Changes to an antibody against a carrier domain-containing protein

The target is a carrier domain-containing protein from Phyllobacteriaceae.

Target sequence: MHLDKTHAVRAALSDLLIERGQSPHFGDTDSLFDSGRLDSLAAVKLLMMLESEFGLDLSDPDFEIARIDSLAAILDLVGEGAPA

Starting antibody Fv, numbered sequentially along each chain: VH: QVQLVQSGAEVKKPGASVKVSCKASGYTANVNFIHWVRQAPGQGLEWMGRIYLSVFLLKYAPRLQDRVTMTRDTSTSTVYMELSSLRSEDTAVYYCARDAYDEYDTYTGMAYWGQGTTVTVSS VL: DVVMTQSPLSLPVTLGQPASISCKSSQSLQFDDDDNGLNWFQQRPGQSPRRLIYKASNRSSGVPDRFSGSGSGTDFTLKISRVEAEDVGVYYCMQDRQWPFTFGQGTRLEIK

The two are predicted to dock like this:
């Protein structure tokens, strides 16, 4: 529903994928980190972007990489409107 | 329906700076990368970098990164490219260009182009 | 930087005849999903560039079907099945596989 947030996250993922020589094209539920398309450096960059642009709380000690492993998961994490 | 409208021609002296604007309009104006590409007279195209309008995402071509600054104003859907320490070799037409987006392809290469801005650097 | 090399640099063509432009990259443009980060642009005299082809073979909206792209890896081709007068201009390939994005030097198509 929040078109700007979804597109911005896809744009950030595109930049990170290109940096690693990976295809910037992916479906909403495609695994990005568990698949090895992105690495731990990309995860740090993504989390920093999510914090700075969408207020993600990086101090959460229970954070797991699975919570950012797909576009859909990332959008859930950053507090998009309720899932359909 | 997508339009990119650029600021007018500029004449500058060596050592000066130039700032070119590109205003995006249409349905998805703020949710795209805007690229800057220049073309010296009678020459080919050189990619200078890209910037995303609604959030901070920015990549410069390494050859120009010391002299180019790209900024954005989301409220007017406008991006700016500033090139400093101008040289005669910077004389070119400067284009902005916007990627296309679809659900499965985040961004596809410079689908829509502005009209170009001629920058002339002469002593 | 990935070097993009086009051939020929000048392409005189008889109206109604086919045309073919080659683009070679110094590194593979193929992604892990078999797509290629290779695009084709047309610049008519006095105009801004116009994208014709993206991801090696996909025609942009509004581009006539006489234009087609093919190839993968390091070797790519743009074909015009039947050249029309409006096709006069310079054609560029461009790679968006890796930073920085780079263009070929251009192929000038002229009607002879």
């Amino acid at each position: 529903m929040h078109l700007d947030k979804t597109h911005a996250v896809r744009a950030a993922l595109s930049d990170l994928l290109i940096e690693r020589g990976q295809s910037p094209h992916f479906g909403d539920t495609d695994s990005l980190f568990d698949s090895g398309r992105l690495d731990s450096l990309a995860a740090v960059k993504l989390l920093m972007m999510l914090e700075s642009e969408f207020g993600l709380d990086l101090s959460d000690p229970d954070f797991e990489i699975a919570r950012i492993d797909s576009l859909a998961a990332i959008l859930d994490l950053v507090g998009e409107g309720a899932p359909a | 329906q997508v339009q990119l409208v650029q600021s007018g021609a500029e004449v500058k002296k060596p050592g000066a700076s130039v700032k070119v604007s590109c205003k995006a309009s249409g349905y998805t104006a703020n949710v795209n990368f805007i690229h800057w590409v220049r073309q010296a007279p009678g020459q080919g195209l050189e990619w200078m970098g890209r910037i995303y309008l609604s959030v901070f995402l920015l990549k410069y071509a390494p050859r120009l990164q010391d002299r180019v600054t790209m900024t954005r104003d989301t409220s007017t859907s406008t991006v700016y490219m500033e090139l400093s320490s101008l040289r005669s070799e910077d004389t070119a037409v400067y284009y902005c260009a916007r990627d296309a987006y679809d659900e499965y392809d985040t961004y596809t290469g410079m689908a829509y182009w502005g009209q170009g801005t001629t920058v002339t650097v002469s002593s | 930087d990935v070097v993009m090399t086009q051939s020929p640099l000048s392409l005189p063509v008889t109206l109604g005849q086919p045309a073919s432009i080659s683009c070679k990259s110094s590194q593979s443009l193929q992604f892990d999903d078999d797509d290629n980060g290779l695009n084709w642009f047309q610049q008519r005299p006095g105009q801004s560039p116009r994208r014709l082809i993206y991801k090696a073979s996909n025609r942009s909206s509004g581009v006539p079907d006489r234009f087609s792209g093919s190839g993968s890896g390091t070797d790519f081709t743009l074909k015009i099945s039947r050249v029309e007068a409006e096709d006069v201009g310079v054609y560029y390939c461009m790679q968006d596989r890796q930073w920085p994005f780079t263009f070929g030097q251009g192929t000038r198509l002229e009607i002879k």

All structures and effects on binding here are computed, not measured.

1. Does valine in place of heavy-chain Tyr52, with leucine in place of heavy-chain Val55, make the antibody less effective at binding? Result: Yes, it is predicted to be far less effective. In CDR-H2, Tyr52 hydrogen-bonds to the target's His7 backbone and lies against Ala8 and Ala11, while Val55 meets target Ala8, Met49 and Glu53. The variant cannot be placed reliably, so the starting antibody remains the working design.

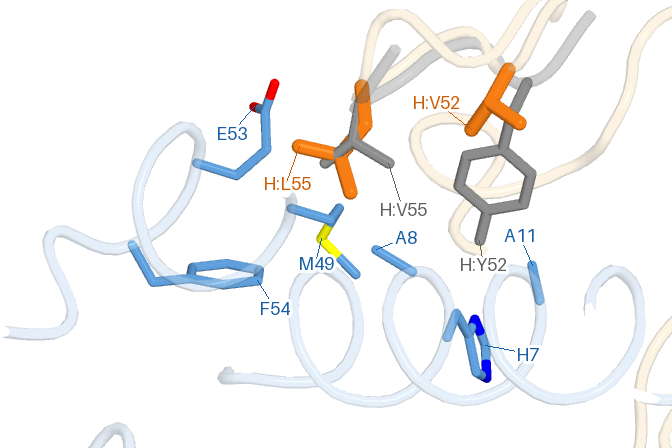
Heavy-chain Val52 and Leu55 near target His7, Ala8 and Glu53, with old side chains gray, new ones orange and target residues blue. Each close-up shows one of several predicted models, with close polar atoms joined by dashes; only those that persist from model to model count as bonds in the text.

2. Is the version with asparagine in place of heavy-chain Ser54 a better binder than the working design? Result: No, it is predicted to be much poorer. Serine only grazes target Asp4 and Ala8, and the variant's position is uncertain, so the contacts do not explain the loss.

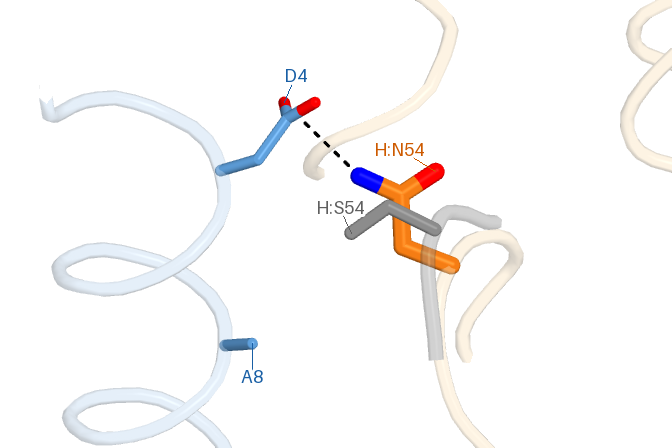
Asparagine in place of heavy-chain Ser54, near target Asp4 and Ala8.

3. Does it hurt binding to put leucine in place of both heavy-chain Phe33 and Tyr107, and tyrosine in place of light-chain Asp32? Result: Yes, predicted binding suffers badly. Both original rings rest on target Ala11, while Tyr107 and Asp32 hydrogen-bond to the target backbone at His7 and Ser23, respectively. No dependable complex emerges, and any of the changes could be responsible.

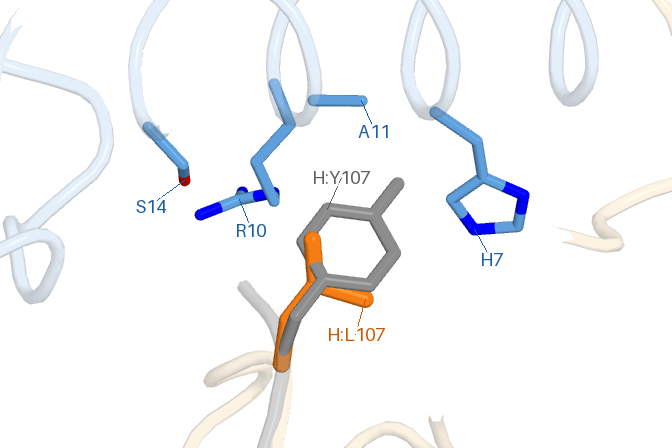
Leucine in place of heavy-chain Tyr107, near target His7, Arg10 and Ala11.

4. Do lysine in place of heavy-chain Phe33 and tyrosine in place of both heavy-chain Thr106 and light-chain Lys55 weaken binding? Result: Yes, predicted binding is far weaker, with no clear placement. Originally, Phe33 touches target Ala11 and Asp15, Thr106 skims Pro24 and His25, and Lys55 leans on His25. Burying a charge beside Ala11 may be costly, but that change is not tested alone.

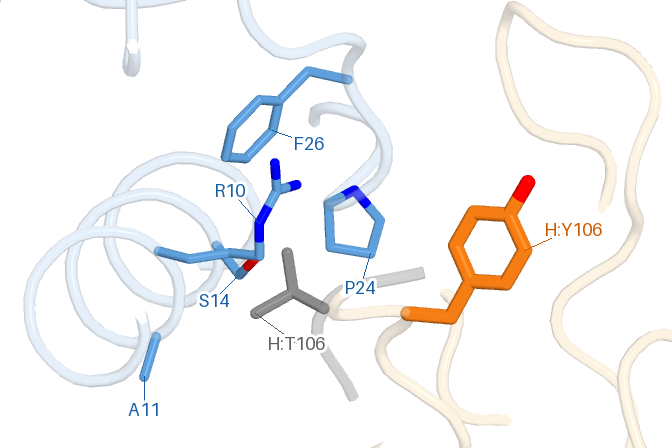
Tyrosine in place of heavy-chain Thr106, near target Arg10, Ser14 and Pro24.

5. Is the antibody a better binder with leucine in place of heavy-chain Thr106 and tyrosine in place of light-chain Lys55? Result: No, it is computed to be much poorer. Both original residues lie near target His25. Bulkier replacements might crowd that region, though the modelled complex is too uncertain to confirm this.

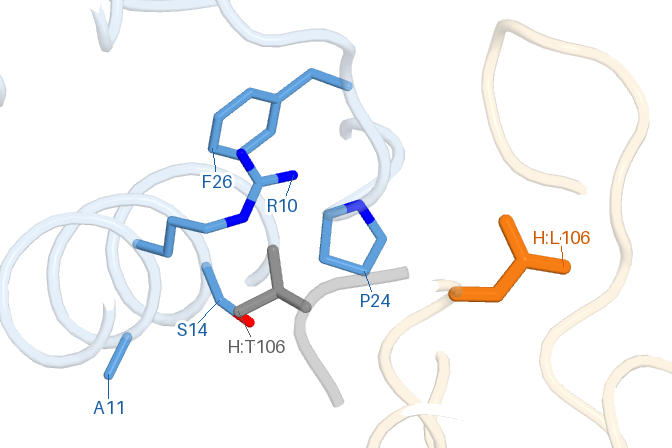
Leucine in place of heavy-chain Thr106, overlaid on the earlier design's pose near target Arg10, Ser14 and Pro24.

6. Before they go on an order sheet, do aspartate in place of heavy-chain Tyr101 and phenylalanine in place of heavy-chain Tyr107 hurt binding? Result: No, the predicted effect is essentially neutral. In CDR-H3, position 101 trades packing on target His7 for a hydrogen bond to it. Position 107 loses its bond to the His7 backbone but touches Arg10 as well as Ala11. Elsewhere, heavy-chain Tyr27 reaches target Leu3 and Tyr52 bonds to the Ala8 backbone. Gains and losses seem to cancel, and neither change is kept.

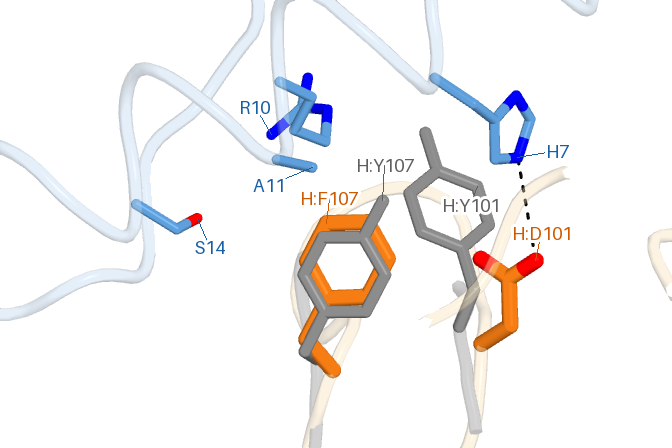
Heavy-chain Asp101 and Phe107 replacing tyrosines, near target His7, Arg10 and Ala11.

7. Does tyrosine in place of heavy-chain Arg50 render the antibody less effective? Result: Yes, predicted binding falls steeply. Arg50 forms a salt bridge with target Asp15. Neutral tyrosine cannot supply that charge pairing, which probably explains why no convincing complex is found.

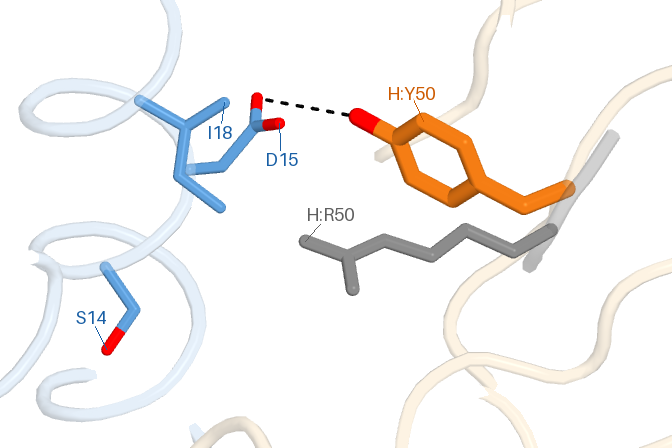
Tyrosine in place of heavy-chain Arg50, near target Ser14, Asp15 and Ile18.

8. Does isoleucine in place of heavy-chain Tyr52 give a better binder? Result: No, a far poorer one is predicted, with no reliable placement. Like valine earlier, isoleucine lacks the hydroxyl that bonds to target His7 and the ring that covers Ala8 and Ala11. Hydrophobicity alone appears insufficient against this helix.

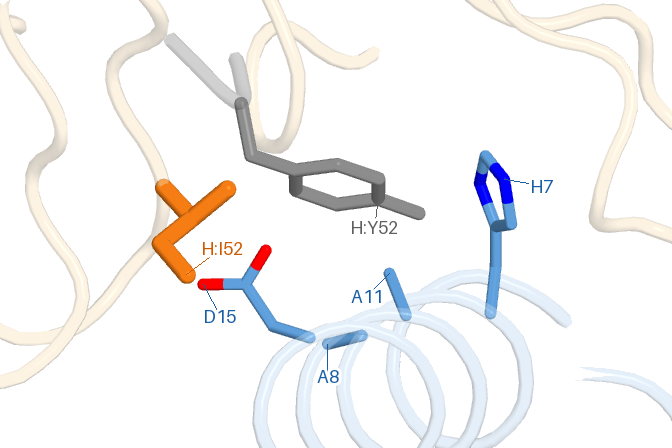
Isoleucine in place of heavy-chain Tyr52, near target His7, Ala8 and Ala11.

9. Does leucine in place of heavy-chain Val55 hurt binding on its own? Result: Yes, predicted binding suffers. Valine fits against target Ala8, Met49 and Glu53. The longer leucine may suit that space less well, although its contacts cannot be established.

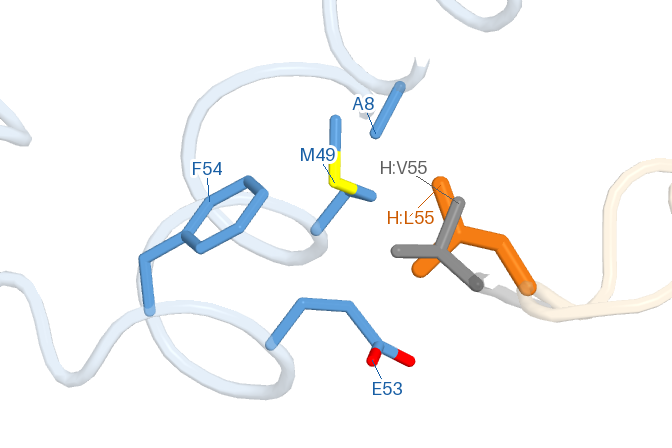
Leucine in place of heavy-chain Val55, near target Ala8, Met49 and Glu53.

10. Do isoleucine in place of heavy-chain Leu57, phenylalanine in place of heavy-chain Tyr107 and tryptophan in place of light-chain Phe31 make binding less effective? Result: No, it is predicted to be more effective, and all three enter the working design. Ile57 keeps the contacts with target Ala11 and Ala12, and Phe107 again exchanges the His7 bond for packing on Arg10. In CDR-L1, the larger Trp31 extends its coverage of the target loop from Gln22, Ser23 and Pro24 to His25. Heavy-chain Arg50 gains a hydrogen bond to target Ser14, while some packing on His7, Asp15 and Met49 disappears. No single change can be credited.

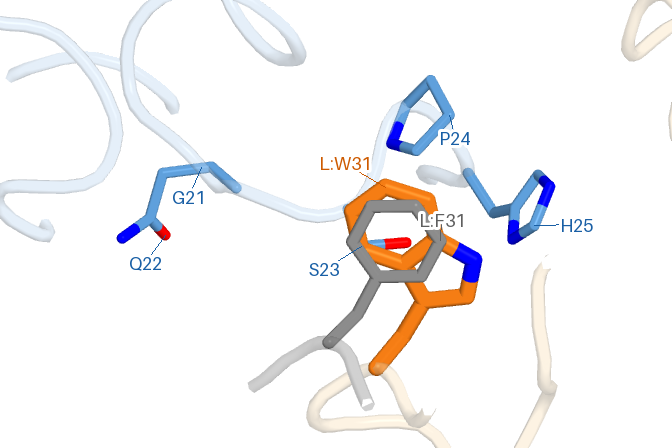
Tryptophan in place of light-chain Phe31, beside target Gly21 through His25.

11. Is the version with tyrosine in place of heavy-chain Phe33 and valine in place of heavy-chain Thr106 better than the working design? Result: No, it is a poorer predicted binder. Tyr33 stays against target Ala11 and adds hydrogen bonds to its backbone and to Asp15, while Val106 touches target His25 as threonine does. These contacts leave the decline unexplained.

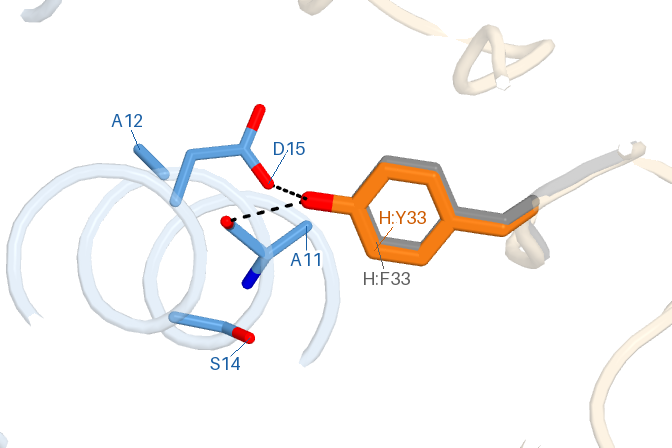
Tyrosine in place of heavy-chain Phe33, near target Ala11 and Asp15.

12. Would proline in place of heavy-chain Glu103 hurt binding? Result: No, it is predicted to help, and it is kept. Glutamate has no lasting target contact, whereas the proline's backbone hydrogen-bonds to target Arg10. Proline restricts backbone motion and may hold CDR-H3 in a useful shape. Heavy-chain Val31 and Tyr52 gain hydrogen bonds to target His7, and heavy-chain framework Arg72 forms a salt bridge with Glu53. Heavy-chain Arg50, Thr106 and Phe107 lose contacts with target Ser14, His25 and Arg10, respectively.

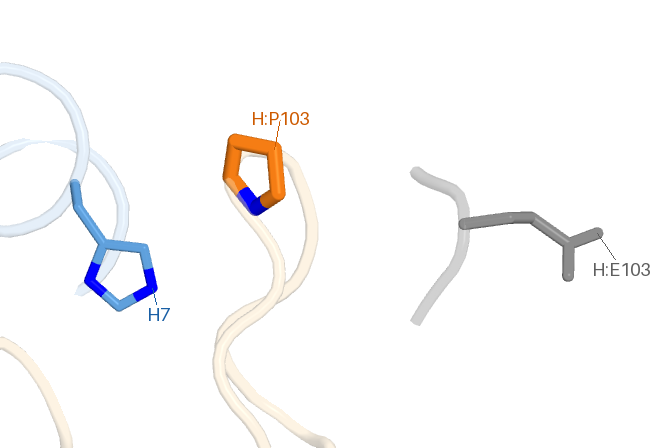
Proline in place of heavy-chain Glu103, with target His7 and the old binder overlaid on the new pose.

13. Do glutamate in place of light-chain Gln30 and phenylalanine in place of light-chain Trp99 weaken binding? Result: No, predicted binding strengthens, and both carry forward. Neither residue at position 30 holds a target contact, and the smaller ring at 99 in CDR-L3 still meets target Asp15, Ile18 and Glu19. The contacts do not reveal the source of the gain.

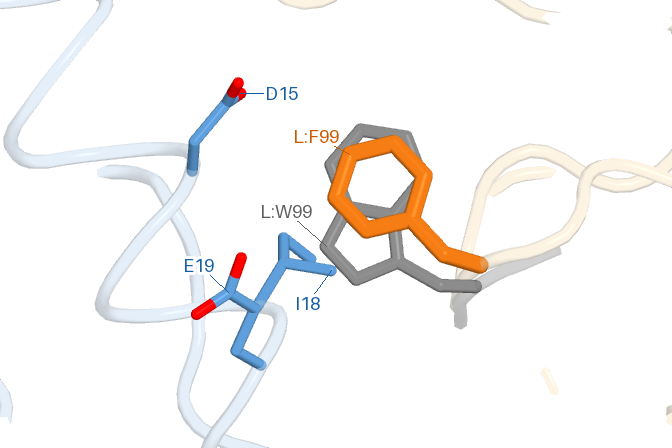
Phenylalanine in place of light-chain Trp99, near target Asp15, Ile18 and Glu19.

14. Is binding better with tyrosine in place of Phe33, leucine in place of Ile57 and aspartate in place of Tyr104, all heavy-chain changes? Result: No, it is predicted to be poorer. Tyr33 again adds bonds to target Ala11 and Asp15, and Leu57 preserves packing on Ala11, Ala12 and Met49. Position 104 goes from brushing target Arg10 to bonding with it through the backbone. The added bonds may not repay the cost of stripping water from polar groups.

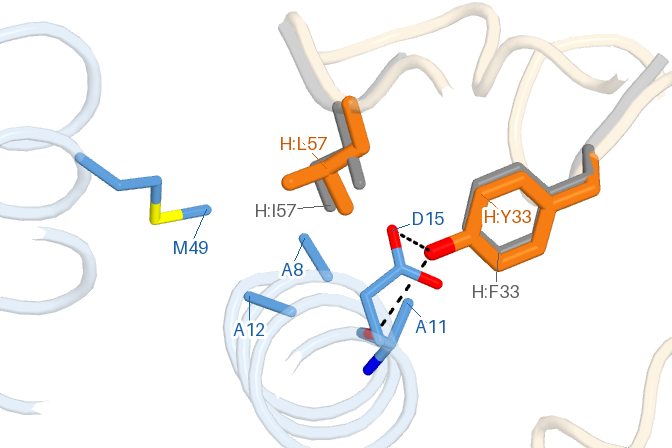
Heavy-chain Tyr33 and Leu57 replacing phenylalanine and isoleucine, near target Ala11, Asp15 and Met49.

15. Does binding suffer with valine in place of heavy-chain Thr106, tyrosine in place of heavy-chain Phe107 and phenylalanine in place of light-chain Trp31? Result: Yes, modelled binding declines. In the working design, Thr106 now lies against target His7, Arg10 and Ala11 and hydrogen-bonds to Ser14; valine keeps only the packing. Tyr107 retains contact with target Ser14, Ile18 and Pro24 and adds bonds to Asp15, while Phe31 gives up His25 for Gln22. The lost Ser14 and His25 contacts may matter, but neither is isolated.

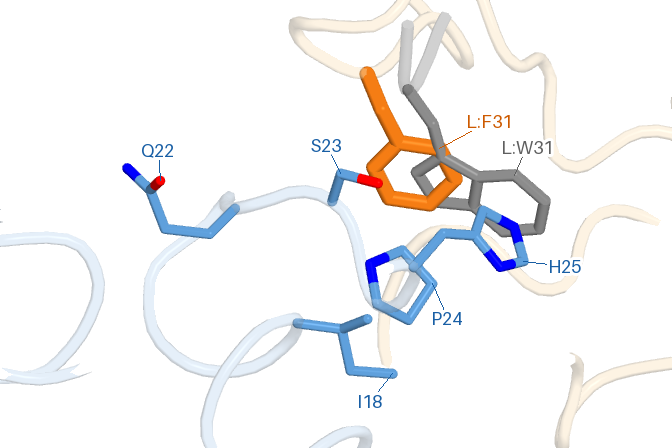
Phenylalanine in place of light-chain Trp31, near target Ile18 and Gln22 through His25.

16. Does aspartate in place of heavy-chain Tyr104, by itself, make the antibody less effective? Result: Yes, it is predicted to bind far less well. The Asp104 backbone bonds to target Arg10, which tyrosine only skims, but heavy-chain Pro103 loses its own Arg10 bond and light-chain Phe99 loses target Glu19. The change may disturb how CDR-H3 sits, though its milder showing in trial 14 is unexplained.

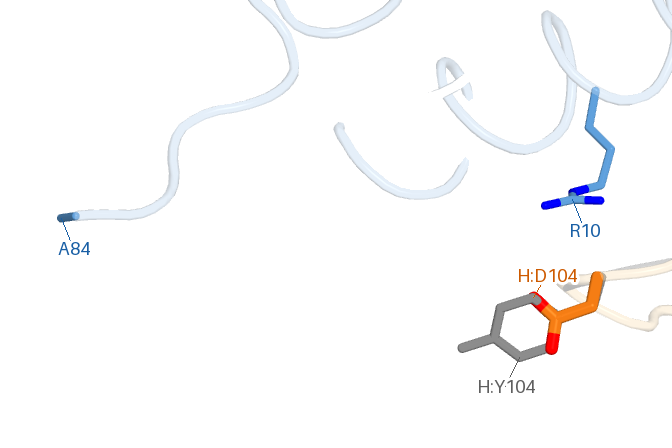
Aspartate in place of heavy-chain Tyr104, with target Arg10 and Ala84.

17. Is the version with asparagine in place of heavy-chain Phe56 a better binder? Result: No, the two are predicted to be on par, and Phe56 stays. Both residues hydrogen-bond to target Glu53 through their backbone, which probably makes the side chain less important.

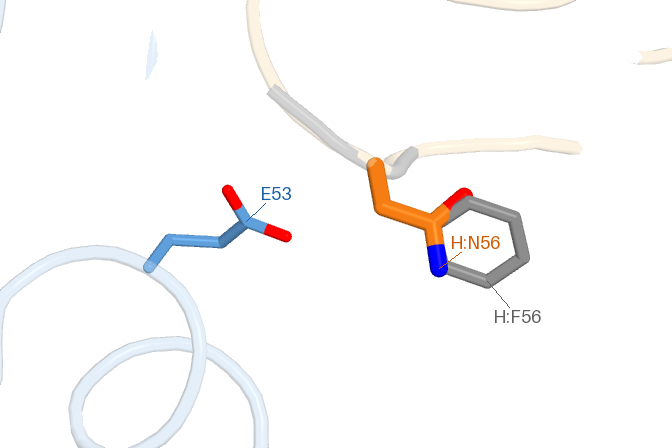
Asparagine in place of heavy-chain Phe56, beside target Glu53.

The best design overall comes from trial 13, with heavy-chain Ile57, Pro103 and Phe107 and light-chain Glu30, Trp31 and Phe99. It is predicted to bind far better than the starting antibody, with moderate confidence in the modelled interface.

Final sequence: VH: QVQLVQSGAEVKKPGASVKVSCKASGYTANVNFIHWVRQAPGQGLEWMGRIYLSVFILKYAPRLQDRVTMTRDTSTSTVYMELSSLRSEDTAVYYCARDAYDPYDTFTGMAYWGQGTTVTVSS VL: DVVMTQSPLSLPVTLGQPASISCKSSQSLEWDDDDNGLNWFQQRPGQSPRRLIYKASNRSSGVPDRFSGSGSGTDFTLKISRVEAEDVGVYYCMQDRQFPFTFGQGTRLEIK

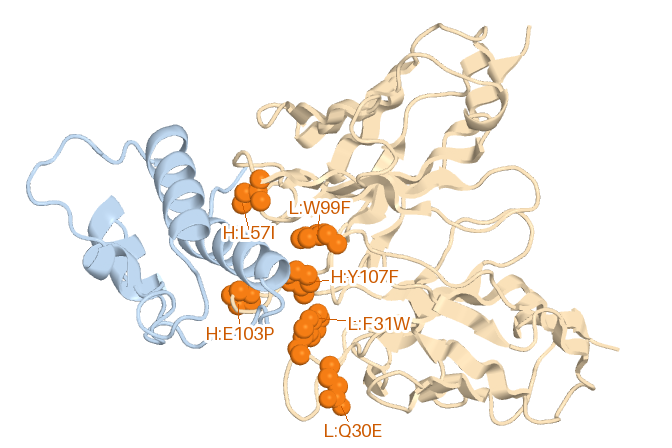
The final complex, with the target pale blue, the antibody pale orange and side chains that differ from the start as orange spheres.

What does this target want from a binder? The predictions favor aromatic and compact hydrophobic side chains over its helical Ala8, Ala11 and Ala12, supplied by heavy-chain Phe33, Tyr52, Val55 and Ile57. Its acidic Asp15, Glu19 and Glu53 pair with positive heavy-chain Arg50, Lys59 and Arg72, though only Arg50 is tested. In heavy-chain CDR-H3, the favored set is proline at 103, tyrosine at 104, threonine at 106 by target Ser14 and phenylalanine at 107 by Ile18. Light-chain rings complete the interface, with Trp31 on the target's Ser23 to His25 loop and Phe99 by Ile18 and Glu19.

In the heavy chain, the predictions argue against losing the Arg50 charge or the Tyr52 ring, and against asparagine at 54, leucine at 55 or aspartate at 104. Every variant that alters heavy-chain Phe33 or Thr106 also fares worse, always alongside other changes. An extra hydrogen bond does not by itself ensure better predicted binding.